# Exploring a nanobody interface with a ribosomal subunit interface protein

The target is the ribosomal subunit interface protein from Bacteria division TA06.

Target sequence, possibly a single domain: MKINITARHFDLTSALKEYIEETLTKLERFSNHLIEAHVILEKEGYRHIAEMVLHVNRSTLMAKEESDDMYMAADRAAEKLEKQIKRYEERLKDERHRAGSRNKETQGRR

Starting nanobody, numbered sequentially along the chain: QVQLVESGGGLVQAGGSLRLSCAASGSIGRILAMGWYRQAPGKERELVAAISSRGNTDYADSVKGRFTISRDNAKNTVYLQMNSLKPEDTAVYYCNFETKSPSSYSGGVYDYWGKGTPVTVSS

A model of the two together, with the target as the first chain:
Amino acid sequence: MKINITARHFDLTSALKEYIEETLTKLERFSNHLIEAHVILEKEGYRHIAEMVLHVNRSTLMAKEESDDMYMAADRAAEKLEKQIKRYEERLKDERHRAGSRNKETQGRR
Amino acid sequence: QVQLVESGGGLVQAGGSLRLSCAASGSIGRILAMGWYRQAPGKERELVAAISSRGNTDYADSVKGRFTISRDNAKNTVYLQMNSLKPEDTAVYYCNFETKSPSSYSGGVYDYWGKGTPVTVSS
Repeated sequence: MKINITARHFDLTSALKEYIEETLTKLERFSNHLIEAHVILEKEGYRHIAEMVLHVNRSTLMAKEESDDMYMAADRAAEKLEKQIKRYEERLKDERHRAGSRNKETQGRR
Repeated sequence: QVQLVESGGGLVQAGGSLRLSCAASGSIGRILAMGWYRQAPGKERELVAAISSRGNTDYADSVKGRFTISRDNAKNTVYLQMNSLKPEDTAVYYCNFETKSPSSYSGGVYDYWGKGTPVTVSS
């Protein structure tokens, strides 16, 4: 997936950028439908805010988290996205399973 | 327990060179970055140089072209080669290791700091 990171009111370090890229890339193990992530990082005094918008097939998932540590804010946002990705994939499975079950039930009972 | 051991500071004439070293002892977590900060009297601590786990570097504008950060991952050691030193580089230089807990999403970032090594550049 494509990853775009924007930092507001602070300089994005190479280490933080690499950490976020790695963290989001690991989400691909839960879905082949991940297209692009937009990450907005913002610092307001001790408040560190990580907002992540993840585009999947014809849908958008998002998480926004705050911490006194930007790495933790990013981790929390990524954790929320992971849960949403798993739910999205479970819904796709359930739709295929219900459609398959209806077809099998109609065909097999006759 | 992790300790950072700095070396290489001292007194040097303007135009001279110093090489700072900093090694971590003990069991350290996942290293995200290693770097050097400095603090002159009456000023805030400022970043001088940092190097990421992938080897990408960040430098303060005031030291670009004069200072070079490098690392030896096998030894958990970071170096700062300081060339063309100026009196305004006079400060206490602090080594920093930025680490991440090995747990999944629940760990925080831990900063380890050295005690500092003084650098004095005389004219």

All structures and binding effects described here are computed predictions, not measurements.

## Step 1: L to I at position 32

What happens when a hydrophobic side chain changes shape? The binder's L32, in CDR1, packs against the target's Y19 and Y71.

Result: The substitution is predicted to be neutral. I32 keeps Y19 but loses Y71. Elsewhere, the binder's D58 gains packing on target T13 and S14, and its K100 gains a hydrogen bond to target Y19, which may offset the loss. The starting design remains the running best.

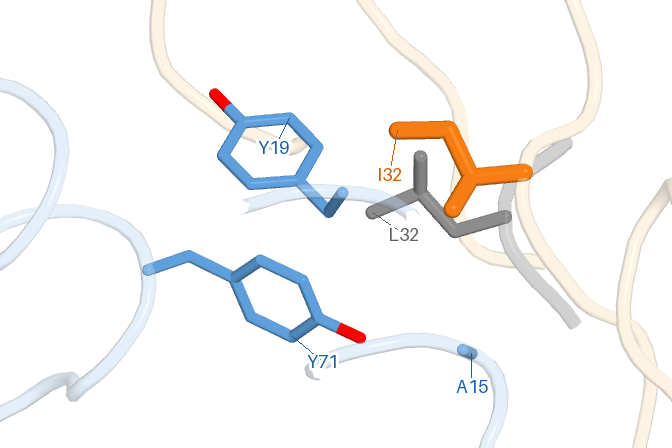
L to I at position 32, with the old side chain in gray, the new one in orange and target residues A15, Y19 and Y71 in blue. Only one of the repeated predictions is pictured each time, with dashes for its possible hydrogen bonds; some don't hold up in repeat predictions, and the text doesn't count them.

## Step 2: N to Y at position 56

How does an aromatic ring compare with a small amide? The binder's N56, in CDR2, hydrogen-bonds to the target's E18.

Result: Predicted affinity falls sharply. The variant has no reliably predicted binding pose, so its contacts are unknown. Tyrosine may be too long to reach E18 with the same geometry. N56 stays.

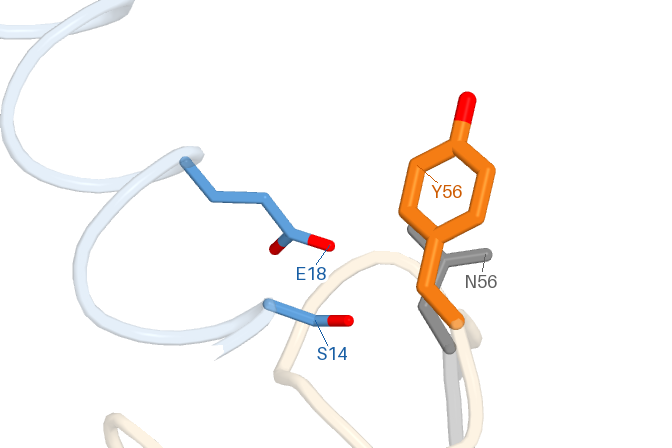
N to Y at position 56, with target S14 and E18.

## Step 3: R to Q at position 54

What does a positive charge contribute here? The binder's R54, in CDR2, lies against target E18 and forms a salt bridge with target E21.

Result: The variant scores level with the running best. Q54 still rests on E18, but the salt bridge is gone. That pairing seems to add little, perhaps because water competes for both charges. R54 is retained.

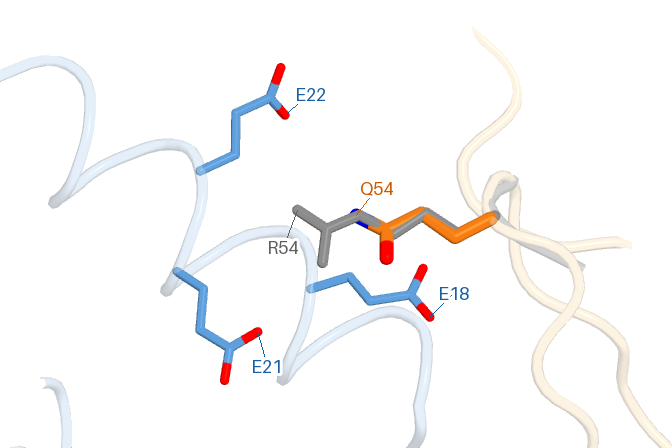
R to Q at position 54, with target E18, E21 and E22.

## Step 4: E to H at position 98

What follows from exchanging an acid for a polar ring? The binder's E98, in CDR3, packs against the target's Y71 and hydrogen-bonds to it.

Result: The substitution is predicted to boost binding greatly, and it joins the running best. H98 packs against target D69 and Y71 and hydrogen-bonds to D69. Histidine probably suits this spot because it offers a flat surface to the tyrosine and a donor to the aspartate, which glutamate would tend to repel.

The pose also shifts. The binder's R54 moves its salt bridge from target E21 to E18, its D58 gains packing on target T13, and its K100 hydrogen-bonds to target Y19. Binder S52 loses its packing on target S14, and binder V109 its backbone hydrogen bond to D69.

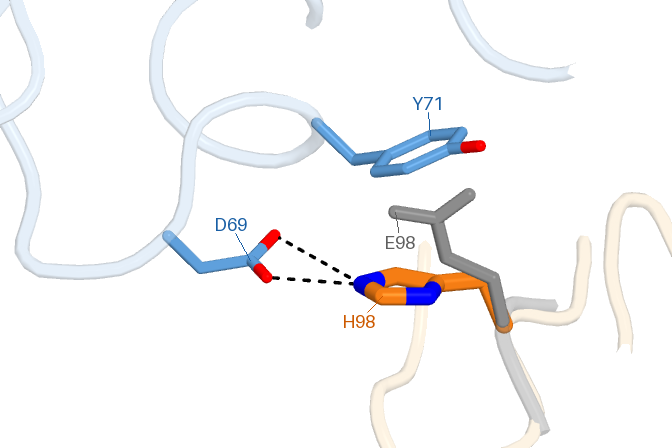
E to H at position 98, with target D69 and Y71 and the old binder overlaid on the new pose.

## Step 5: Y to E at position 110

Does a negative charge matter at this CDR3 site? The binder's Y110 has no consistent contact with the target.

Result: Predicted affinity holds steady. E110 makes no lasting contact either, so its chemistry probably has little to act on. The running best keeps Y110.

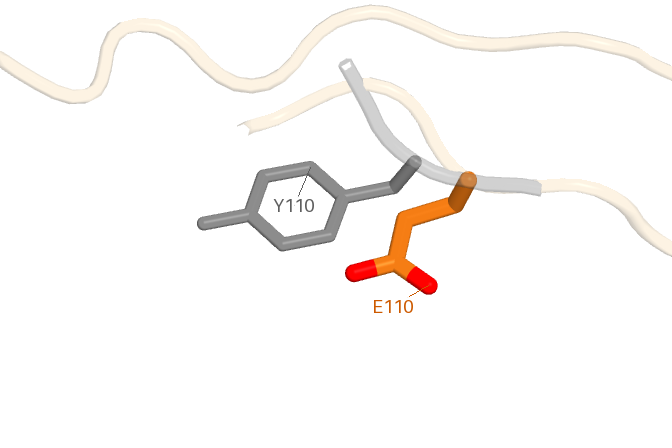
Y to E at position 110, with no target residue near enough to draw.

## Step 6: S to G at position 52

What is the effect of removing a small side chain? The binder's S52, in CDR2, sits against target A15 and hydrogen-bonds to target E18.

Result: The variant scores far below the running best, and its placement on the target is uncertain. Glycine has no hydroxyl to offer E18, a likely cause, and it may also loosen the loop. S52 stays.

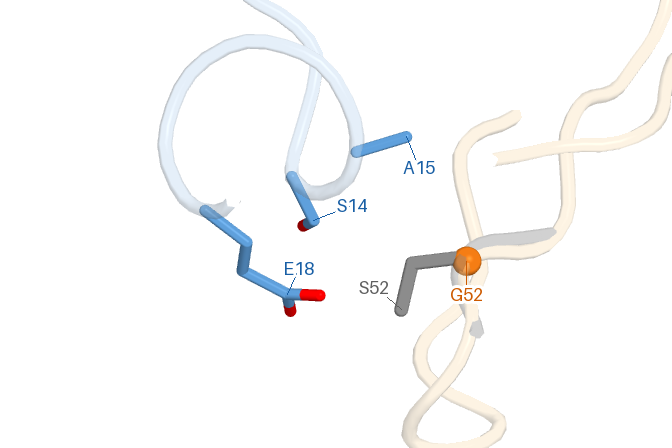
S to G at position 52, overlaid on the earlier design's pose, with target S14, A15 and E18.

## Step 7: R to S at position 54

How does a short polar residue compare with arginine? The binder's R54 now both packs on target E18 and forms a salt bridge with it.

Result: The substitution is predicted to be neutral and is not carried forward. S54 hydrogen-bonds to E18 instead. Together with the glutamine variant, this suggests that position 54 needs neither charge nor length.

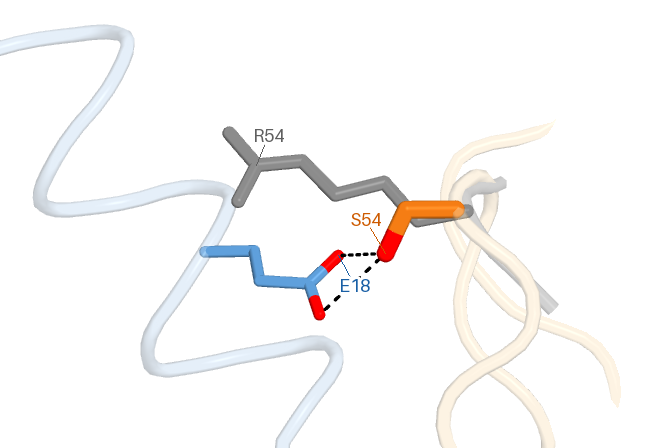
R to S at position 54, with target E18.

## Step 8: H to A at position 98

What happens when this ring is trimmed to a methyl group? The binder's H98 touches target D69 and Y71 and hydrogen-bonds to D69.

Result: Predicted affinity drops steeply. A98 has no stable target contact, and the binder's R54 loses its salt bridge to target E18. Alanine appears too short to supply either packing or a polar partner, so H98 remains.

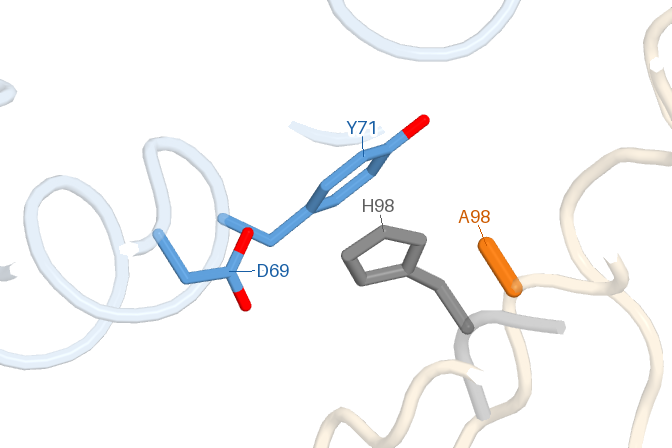
H to A at position 98, with target D69 and Y71.

## Step 9: D to S at position 111

How does a hydroxyl compare with a carboxylate here? The binder's D111, in CDR3, sits close to the target's D69, which is also negatively charged.

Result: The substitution is predicted to be beneficial, and the running best now carries both H98 and S111. The serine hydrogen-bonds to D69. The likely explanation is that a repulsion has been replaced by an attraction, giving D69 a second partner alongside binder H98.

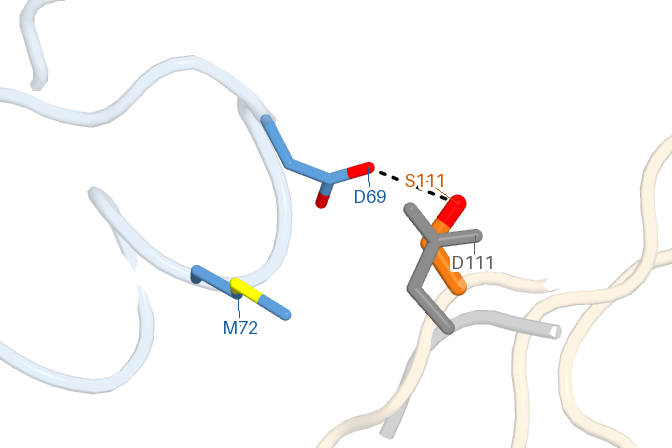
D to S at position 111, with target D69 and M72.

## Step 10: K to L at position 100

What changes when a charged side chain turns hydrophobic? The binder's K100, in CDR3, hydrogen-bonds to target Y19 and forms a salt bridge with target D75.

Result: The variant scores about even with the running best. L100 only grazes target Y19 and K26, and the binder's S106 stops packing on target E79. The contacts do not explain why these losses cost so little. K100 is kept.

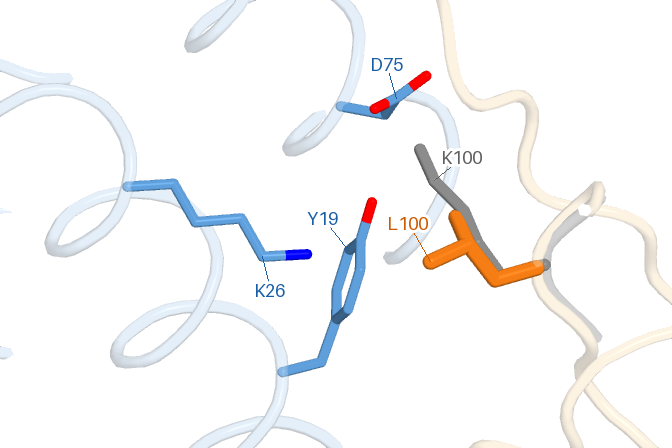
K to L at position 100, with target Y19, K26 and D75.

## Step 11: T to A at position 57

What role does this CDR2 threonine play? The binder's T57 just brushes the target's S14.

Result: Predicted affinity is essentially unchanged, and T57 stays. A57 has no persistent target contact, while the binder's A33 gains packing on target Y71. The threonine probably contributes little to the interface.

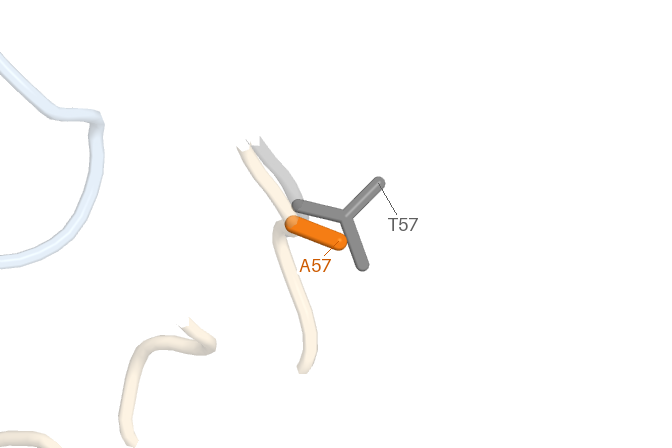
T to A at position 57, with no target residue near enough to draw.

## Step 12: Y to Q at position 110

How does a flexible amide fare in place of tyrosine? In the current running best, binder Y110 lightly touches target M72.

Result: The substitution is predicted to be neutral. Q110 has no regular contact with the target, suggesting that the touch on M72 is dispensable. The running best is unchanged.

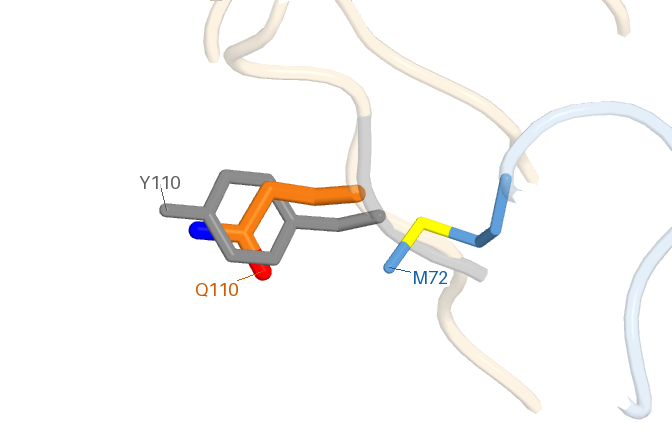
Y to Q at position 110, with target M72.

## Step 13: Y to F at position 110

What about keeping the ring and removing its hydroxyl? The starting point is again binder Y110, in faint contact with target M72.

Result: This variant scores on a par with the running best and is set aside. F110 skims M72 just as tyrosine does. With acidic, amide and aromatic replacements all alike, the position seems peripheral.

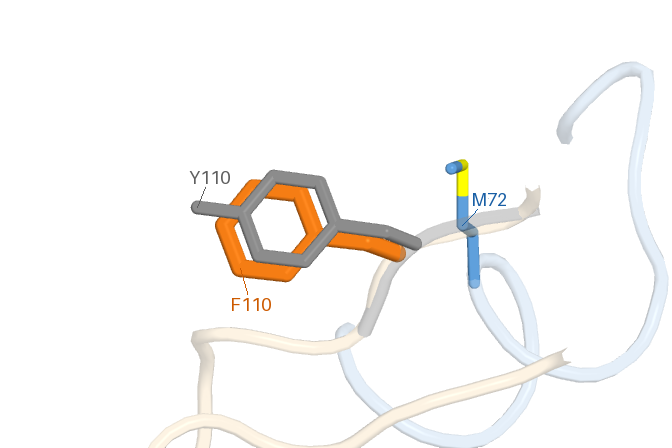
Y to F at position 110, with target M72.

## Step 14: D to L at position 58

How does a nonpolar residue of similar shape compare with aspartate? The binder's D58, in CDR2, packs on target T13 and S14 and hydrogen-bonds to both the backbone and side chain of S14.

Result: The substitution is predicted to diminish binding severely. L58 retains only the packing on T13, and binder K100 loses its salt bridge to target D75. New contacts from binder Y105 to target F30, and from binder S106 to target A78 and E82, do not make up for this.

S14 lies at the start of a helix, where exposed backbone NH groups welcome a carboxylate. Leucine cannot accept hydrogen bonds, which probably explains the loss. D58 stays.

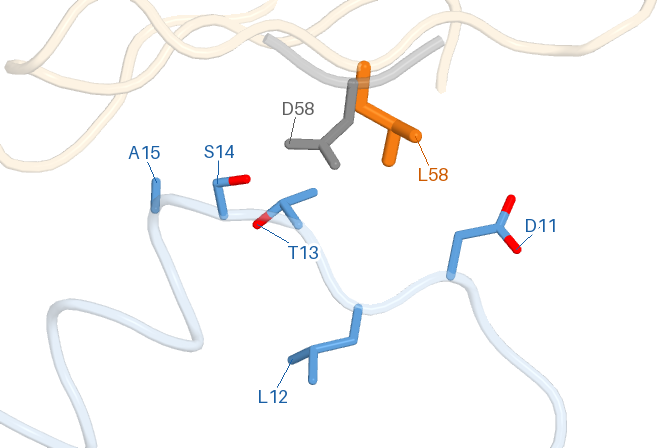
D to L at position 58, with target D11, L12, T13, S14 and A15.

## Step 15: H to F at position 98

How do two different rings compare? The binder's H98 packs on target D69 and Y71, with a hydrogen bond to D69.

Result: Predicted affinity falls a long way, so H98 is retained. F98 packs on both residues but cannot form that hydrogen bond, and binder S111 loses its own bond to D69. Alongside glutamate and alanine, this suggests that the site needs a donor for D69, with packing alone insufficient.

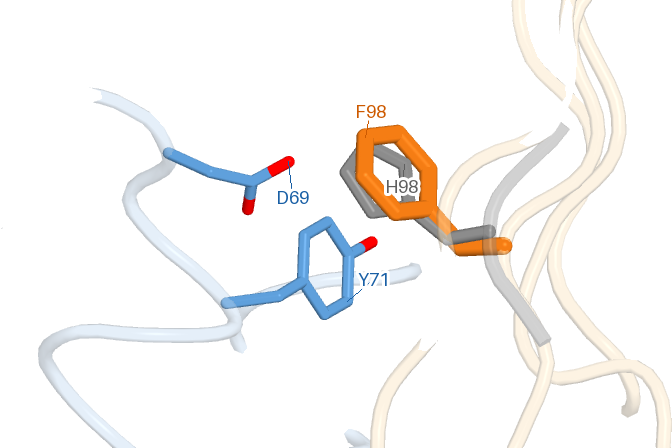
H to F at position 98, with target D69 and Y71.

## Step 16: S to I at position 52

What does a larger, hydrophobic side chain do here? The binder's S52 contacts target A15 and hydrogen-bonds to target E18.

Result: The substitution is predicted to be strongly deleterious and is dropped. I52 still packs on A15 but has no bond to E18. Binder Y105 gains contact with target F30, and binder S106 with target A78 and E82, without rescuing the design. Glycine and isoleucine both lack serine's hydroxyl, pointing to the E18 bond as the important feature.

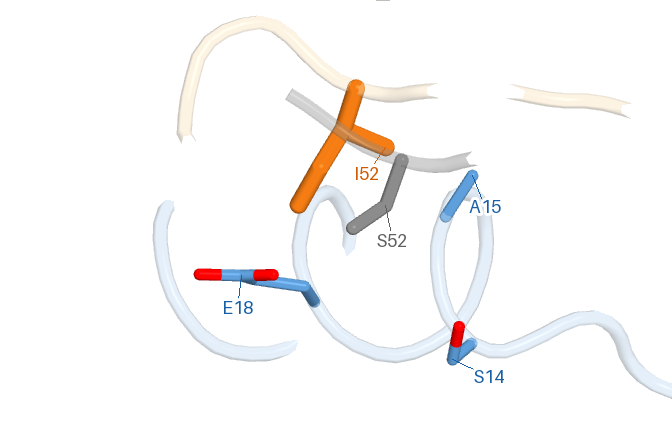
S to I at position 52, with target S14, A15 and E18.

## Step 17: D to Y at position 58

What about a large polar ring at this site? The binder's D58 rests on target T13 and S14 and hydrogen-bonds to the backbone and hydroxyl of S14.

Result: The variant scores below the running best, though by less than the leucine variant. Y58 packs on target D11 and T13 and hydrogen-bonds to D11, leaving S14 behind. The new bond may partly compensate, but both replacements suggest that engaging S14 matters most. D58 remains.

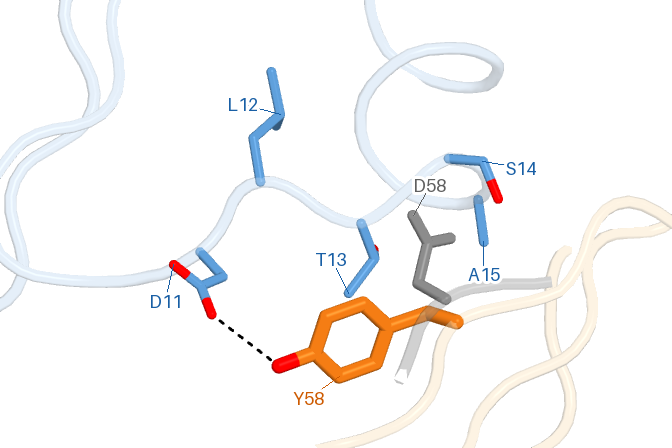
D to Y at position 58, with target D11, L12, T13, S14 and A15.

## Step 18: Y to D at position 105

How does a small acid compare with this CDR3 tyrosine? Binder Y105 touches target A78, E79 and E82 in the starting design, but has no consistent contact in the running best.

Result: The substitution is predicted to be neutral. D105 does not engage the target steadily either, which probably explains the tolerance. Y105 stays.

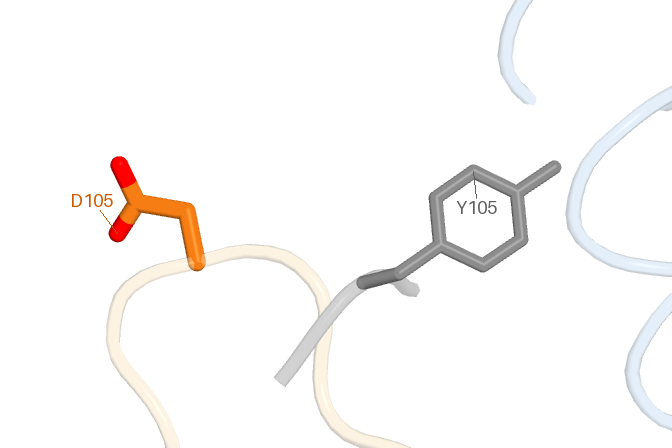
Y to D at position 105, with the old binder overlaid on the new pose and no target residue near enough to draw.

## The overall best design

The best design carries two substitutions, E to H at position 98 and D to S at position 111. It scores far above the starting nanobody, and its interface is predicted with confidence.

Its sequence: QVQLVESGGGLVQAGGSLRLSCAASGSIGRILAMGWYRQAPGKERELVAAISSRGNTDYADSVKGRFTISRDNAKNTVYLQMNSLKPEDTAVYYCNFHTKSPSSYSGGVYSYWGKGTPVTVSS

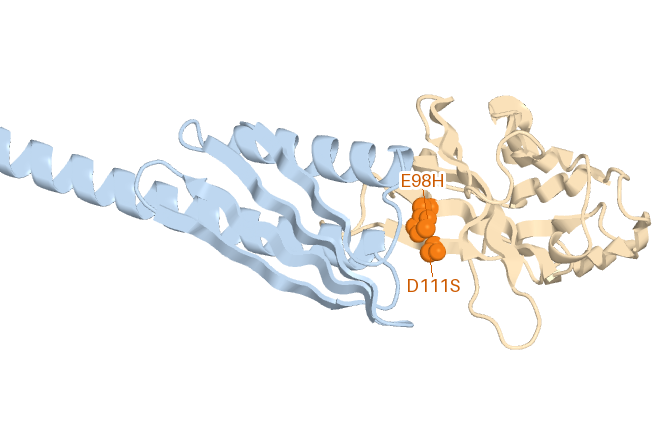
The whole final complex, with the target in pale blue, the binder in pale orange and the substituted side chains as orange spheres.

## What this target wants from a binder

The predictions favor hydrogen-bond donors facing the target's D69. Histidine at binder position 98 provides one while also packing on target Y71, and serine at 111 provides another. Avoid acids at either position, and alanine or phenylalanine at 98.

In CDR2, they favor compact polar side chains: binder S52 and N56 for target E18, and binder D58 for the backbone and hydroxyl of target S14. Every replacement tried at these positions lowers predicted affinity, whether it removes the side chain, makes it hydrophobic or adds an aromatic ring.

Binder positions 32, 54, 57, 100, 105 and 110 tolerate the substitutions tried, even where a salt bridge disappears. Other modelled contacts remain untested by direct substitution, including binder R30 with target E22, framework E44 with target K43, and binder V109 against target Y19, Y71 and D75. On the evidence available, the predictions favor well-placed hydrogen bonds to the target's S14, E18 and D69 over added hydrophobic bulk.